# Mutating a minibinder against an ArsR family regulator

The target is an ArsR family transcriptional regulator from Actinomycetes, possibly just one domain of it.

Target sequence: MVTRDDQPVVSDERGLPLRQLRRPEHLKALAHPRRMQLLDLLVAEGPLTASQCAERLGDSAASCSYHLRQLARFGFVVEAEGGAGRNRPWRWAPIGNHISAGGSPAERAAAEALGAVLDARNLERIRGWSQRRANDPWREAADASDWTLRLTEQELADLVQAITALIVPLQKRTFDGVVPDGSRLVDVLTYLLPRPDAPAADA

Starting binder: MISHEQLLEFLRNMRQFFRNVSDQFSDEEKEEARRMLRRAFEKADNGEDFSEVYNELRRFFRKVLGIVRVMYL

All structures and outcomes here are computed predictions, and none has been checked experimentally.

## Round 1: F10Y and G66L

What happens to predicted binding with binder mutations F10Y and G66L is that it goes down. F10, in the binder's first helix, rests against target T164 and A165, whereas the more polar tyrosine leaves them for target R14. In the loop before the binder's strand, L66 keeps glycine's backbone hydrogen bond to target A101 and adds contact with G102. The lost helix packing is the likelier cost, though neither mutation is tested alone.

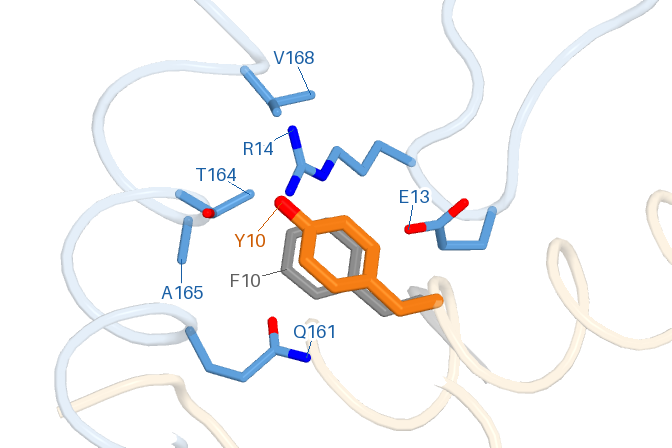
F10Y near target R14, T164 and A165, with the old side chain gray, the new one orange and target residues blue. Here and below, any dashes link polar atoms that lie close in one sampled model; the discussion ignores those that don't recur across predictions.

## Round 2: N20T, R59Y and V70L

If N20T, R59Y and V70L are tested, the variant should come out behind the incumbent, still the starting design. In the first helix, T20 stays against target V10 but drops asparagine's hydrogen bond to the S11 backbone. R59, in the third helix, only grazes target E153 and A157, and tyrosine finds no lasting partner. Strand residue 70 meets target H98 either way. These modest changes reveal no clear culprit.

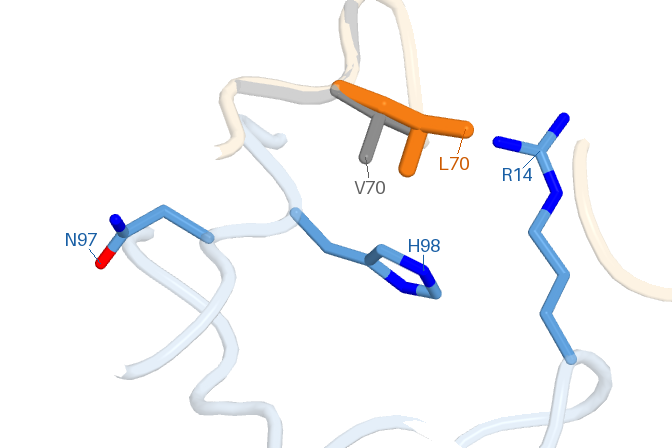
V70L beside target N97 and H98.

## Round 3: L65V and R69F

L65V with R69F is likely to be very detrimental to binding relative to the incumbent. The variant has no reliable placement on the target, so only the old contacts can be read. L65 ends the third helix, its backbone hydrogen-bonding to target Q20, R22 and S100. R69 pairs its backbone with target I99, lies against I99 and L118, forms a salt bridge with D119 and hydrogen-bonds to Y191. Phenylalanine cannot make those polar side-chain contacts, and valine is a poorer helix former than leucine, so either could matter.

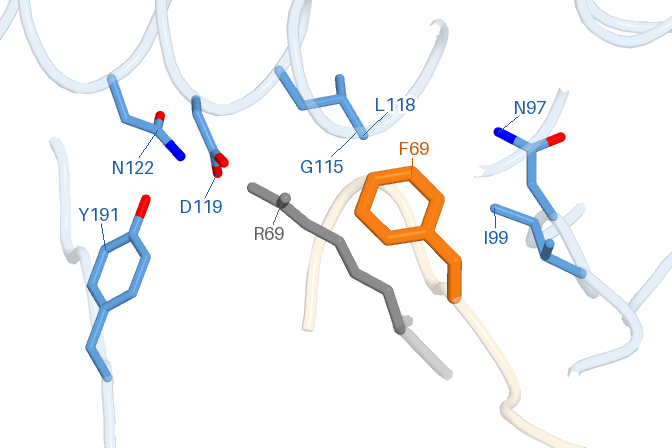
R69F among target I99, L118, D119 and Y191.

## Round 4: N13S and R69M

With N13S and R69M in place, modelled binding is much weaker than for the incumbent. In the first helix, the shorter S13 keeps target R14 but loses E13. M69 preserves the backbone pairing and the packing against target I99 and L118, but loses the links to D119 and Y191. This suggests that arginine's charged tip matters beyond its greasy stem.

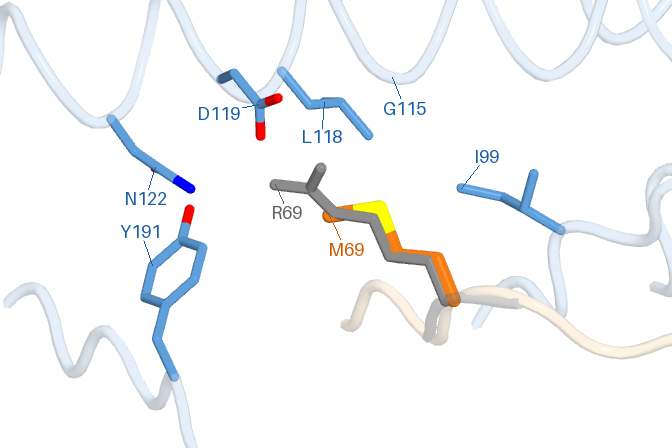
R69M with target I99, L118, D119 and Y191.

## Round 5: Y54H, G66Q and M71V

Provided Y54H, G66Q and M71V are present, the binder's hold is expected to loosen sharply, and its position becomes uncertain. In the incumbent, Y54 in the third helix leans on target Q161, G66 bonds to the A101 backbone, and strand residue M71 pairs with N97 while touching L118. Valine may be too short here, or the loop may need glycine's flexibility, but the effects cannot be separated.

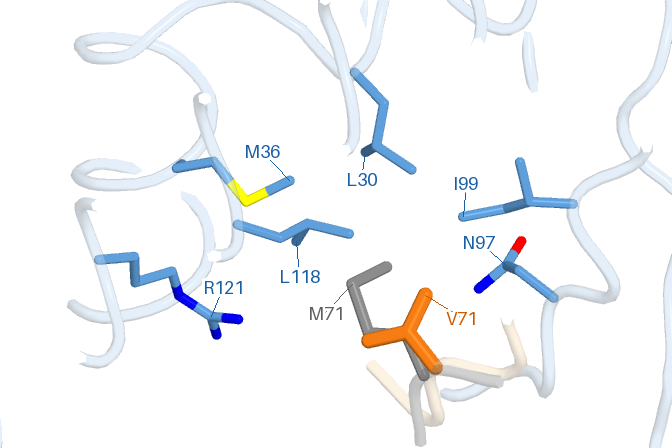
M71V near target N97 and L118.

## Round 6: Q24L and I67T

If Q24L and I67T are introduced, the predicted verdict for binding is essentially no change, and the incumbent stays. Leucine in the first helix gives up Q24's hydrogen bonds to target Q20 and R22. In the loop, T67 keeps isoleucine's contact with target H98 and adds a hydrogen bond, for which its hydroxyl is well suited. The gain and loss may cancel, or both may be small.

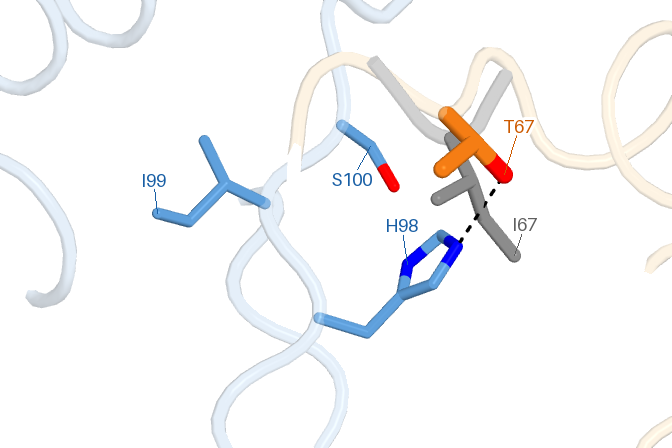
I67T next to target H98, I99 and S100.

## Round 7: F10L, F17M and I67R

What happens to computed binding with F10L, F17M and I67R is that it drops steeply. L10 loses target T164 and A165. Further along that helix, F17 spans target D12, E13, L18 and H98, while methionine retains only D12 and E13. R67 gains a salt bridge to target E13 but sits near the similarly charged R14. Removing both aromatic rings plausibly costs more than the new bridge returns.

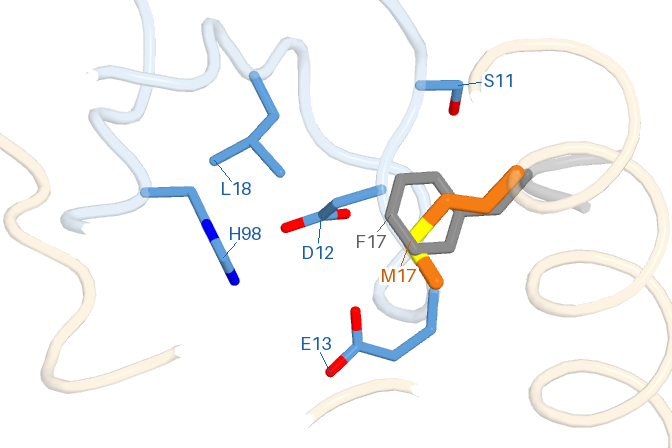
F17M among target D12, E13, L18 and H98.

## Round 8: N20K, I67L and L73I

If N20K, I67L and L73I are tested, the result should be about level with the incumbent, so none is kept. K20 still touches target V10 without the S11 hydrogen bond, and L67 still touches H98. At the binder's C-terminus, I73 keeps target L39 and exchanges packing against W92 for a backbone hydrogen bond to it. These positions appear to tolerate some variation.

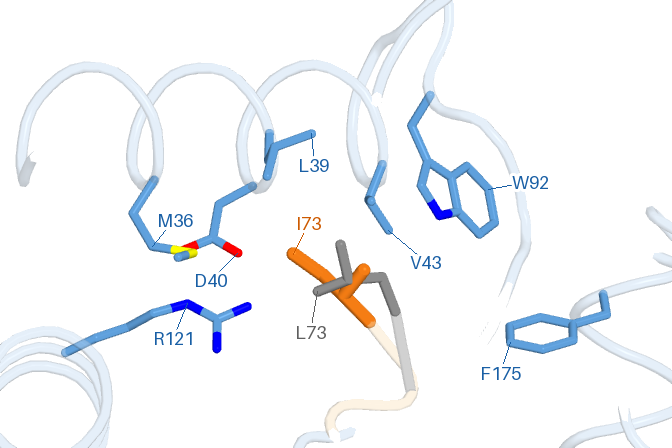
L73I near target L39 and W92.

## Round 9: F10I and M71H

F10I with M71H is likely to be detrimental to binding compared with the incumbent. Like tyrosine and leucine before it, I10 loses target T164 and A165, and it merely brushes E13. H71 keeps the strand pairing and target L118, trading packing against N97 for a further backbone hydrogen bond. The recurring loss at position 10 suggests that phenylalanine fits particularly well.

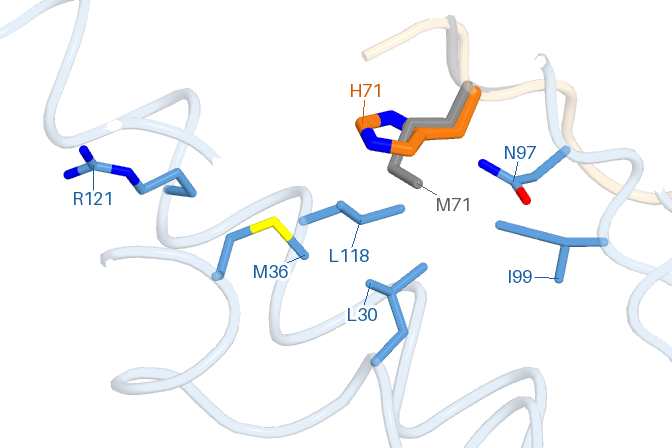
M71H beside target N97 and L118.

## Round 10: Q6L, N55M and R69S

With Q6L, N55M and R69S in place, predicted binding is far weaker than for the incumbent. L6, in the first helix, makes fuller contact with target A165. M55, in the third, keeps target A157 and reaches Q161 but forfeits asparagine's hydrogen bond to D158. S69 retains only the backbone pairing with target I99. Losing all of arginine's side-chain contacts probably outweighs the extra helix packing.

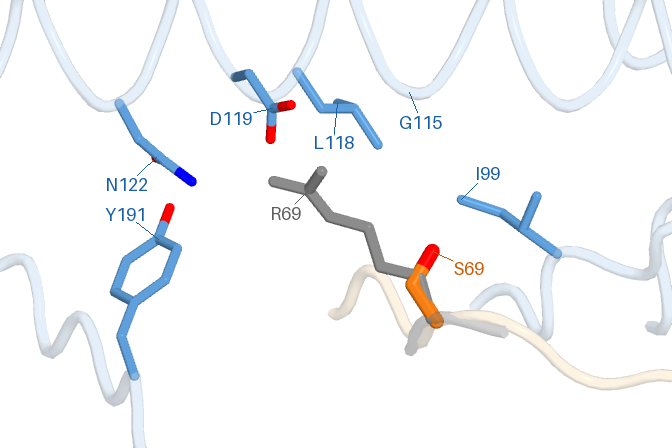
R69S with target I99, L118, D119 and Y191.

## Round 11: Y54L and R69M

Provided Y54L and R69M are present, the modelled hold on the target loosens. L54 hardly reaches target Q161, where tyrosine rested, and M69 again keeps I99 and L118 while losing D119 and Y191. The drop is smaller than in round 4, so the accompanying mutation seems to matter too. New contacts from binder I2 and Q6 to target A162 and A165 may soften it.

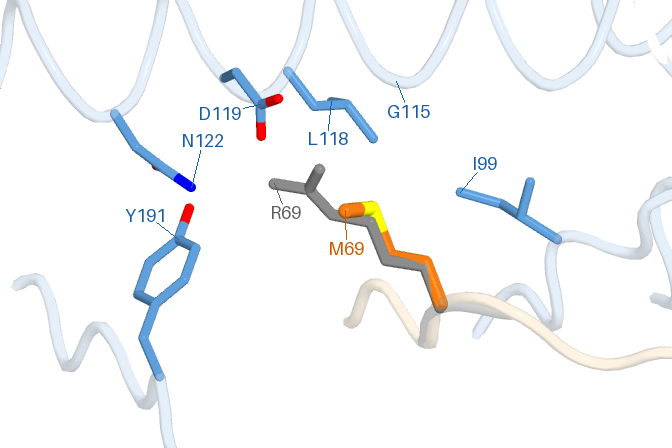
R69M near target L118, D119 and Y191.

## Round 12: N20A and L73M

If N20A and L73M are introduced, the computed verdict for binding is improvement, and this becomes the incumbent. A20 keeps target V10 without the S11 hydrogen bond, which therefore looks dispensable. M73 holds target L39 and W92 and extends to R121. Methionine's longer, flexible chain may fill this site better, and alanine favors a helix, so both could contribute.

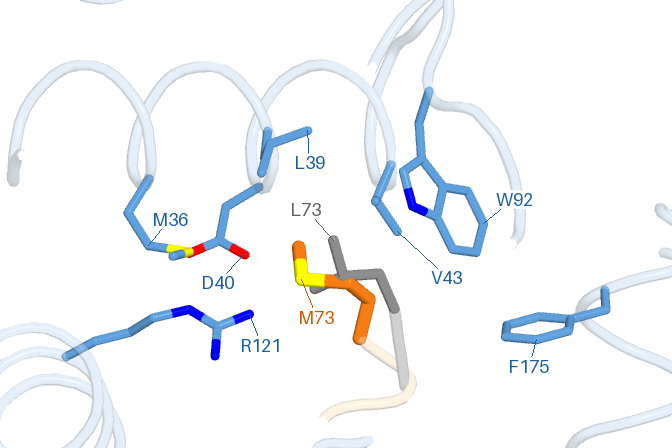
L73M among target L39, W92 and R121.

## Round 13: Q24F, L65M and Y72L

What happens to predicted binding with Q24F, L65M and Y72L is that it falls a long way, leaving no dependable bound arrangement. In the incumbent, Y72, just past the strand, hydrogen-bonds to target D12 and nestles against L16, G96, Q171 and F175. Leucine has neither its hydroxyl nor its broad ring. That is a reasonable suspect, but F24 also cannot form glutamine's hydrogen bonds, and M65 alters the helix end beside target Q20 and S100.

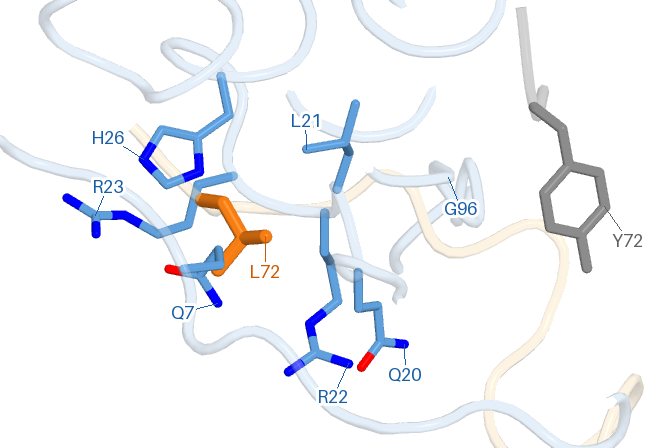
Y72L, with the variant overlaid on the earlier design's pose and target Q20, R22, H26 and G96 drawn.

## Round 14: F18Y, N55H and K63E

If F18Y, N55H and K63E are tested, the variant should come out ahead of the incumbent, and all three carry forward. H55 keeps asparagine's contacts with target A157 and D158, adding a hydrogen bond to Q154 and packing against Q161. A polar ring suits this exposed helix face because it can do both jobs. Helix positions 18 and 63 have no persistent target contact before or after, though they could help indirectly.

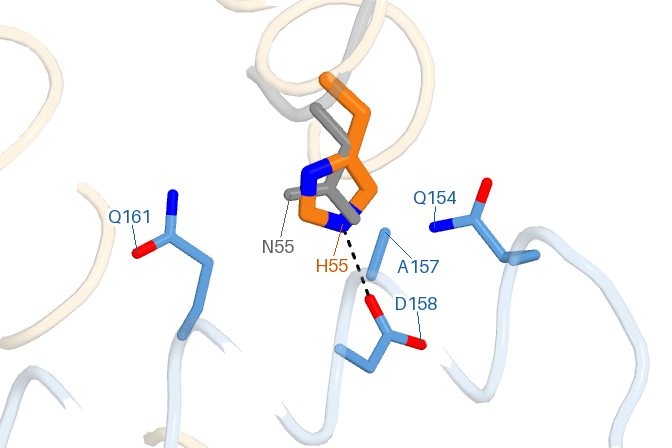
N55H with target Q154, A157, D158 and Q161.

## Round 15: N13L and V68R

N13L with V68R is likely to be detrimental to binding relative to the new incumbent. L13 shifts from target E13 to R14 and G15. On the strand, R68 preserves the backbone pairing with target I99 and contact with A101, but loses valine's packing against I99. Neighboring binder R69 also loses its bond to target Y191. A compact, branched side chain probably suits this strand position better.

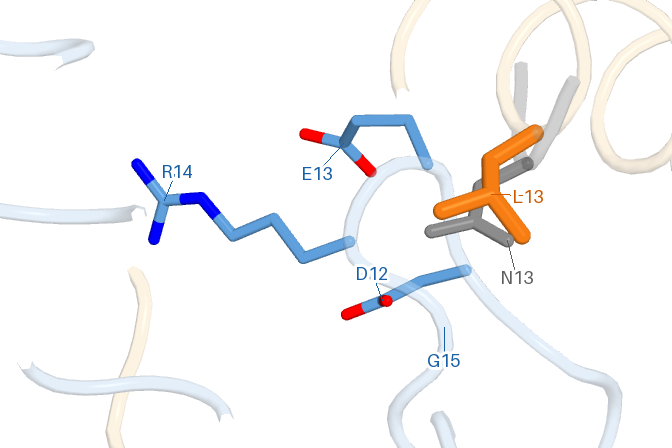
N13L beside target E13, R14 and G15.

## Round 16: A20G, L65F and R69H

With A20G, L65F and R69H in place, binding is expected to be much weaker than for the incumbent. G20 nearly loses target V10, and glycine tends to destabilize helices. F65 keeps the backbone bond to target S100 and adds packing against Q20. H69, shorter than arginine and mostly uncharged, keeps target I99 and L118 but misses D119 and Y191, echoing the earlier replacements.

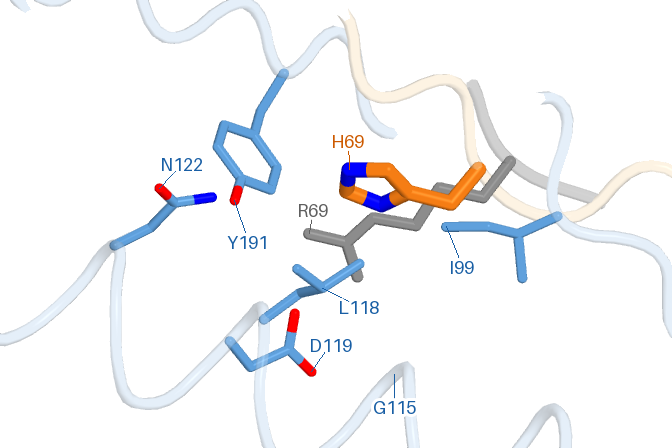
R69H among target I99, L118, D119 and Y191.

## Round 17: R58K, R59K and I67T

Provided R58K, R59K and I67T are present, the predicted hold tightens, and the variant becomes the incumbent. In the third helix, K58 loses the salt bridge to target E13 that arginine has in the preceding design, yet remains near positive R14. K59 preserves a bridge to target E153. T67 again adds a hydrogen bond to target H98, this time with Q24 intact. That is the clearest gain, but the lysines may share the credit.

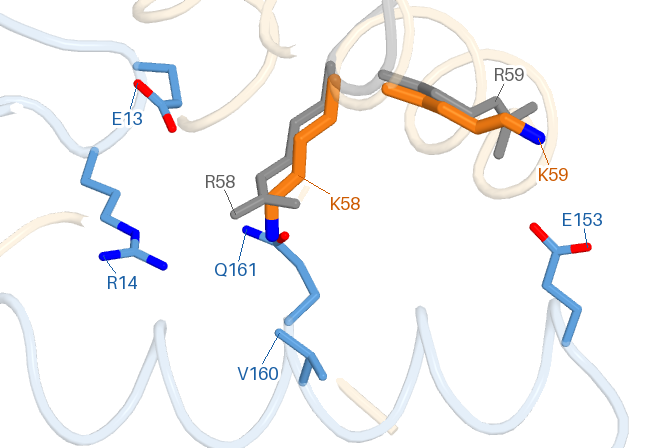
R58K and R59K near target E13, R14 and E153.

## The resulting design

The best design overall comes from round 17 and carries F18Y, N20A, N55H, R58K, R59K, K63E, I67T and M73 in place of L73. It is predicted to bind far better than the start, with a confidently modelled interface.

Final binder: MISHEQLLEFLRNMRQFYRAVSDQFSDEEKEEARRMLRRAFEKADNGEDFSEVYHELKKFFREVLGTVRVMYM

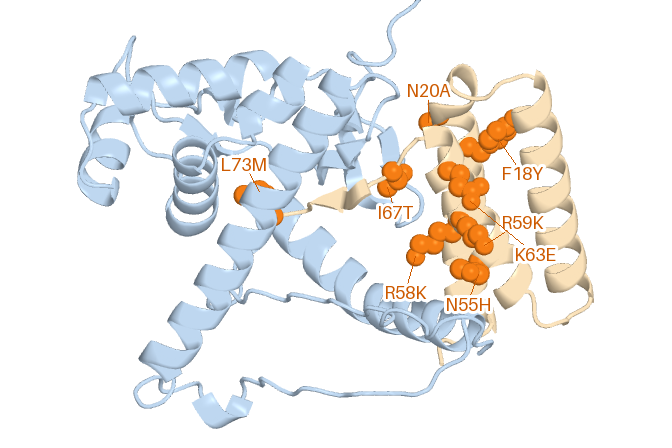
The final complex, with the target pale blue, the binder pale orange and side chains that differ from the start as orange spheres.

## What this target wants from a binder

The predictions favor a binder strand paired with target N97 and I99, carrying compact V68, charged R69 and flexible M71. Arginine at 69 looks especially valuable, since it both covers target L118 and reaches D119. Around the strand, they favor small, polar T67 against target H98, aromatic Y72 by D12 and F175, and long, hydrophobic M73 among L39, V43 and W92.

On the helices, they favor F10 against target T164 and A165, F17 against D12, E13 and L18, and Y54 against Q161. Alanine suffices at 20, while H55 and K59 suit the polar surface around target E153.

They disfavor removing the charge at 69, replacing those aromatic residues, or disturbing L65 and G66. Because the mutations all come in groups, the repeated patterns at positions 69 and 10 are better supported than any single substitution.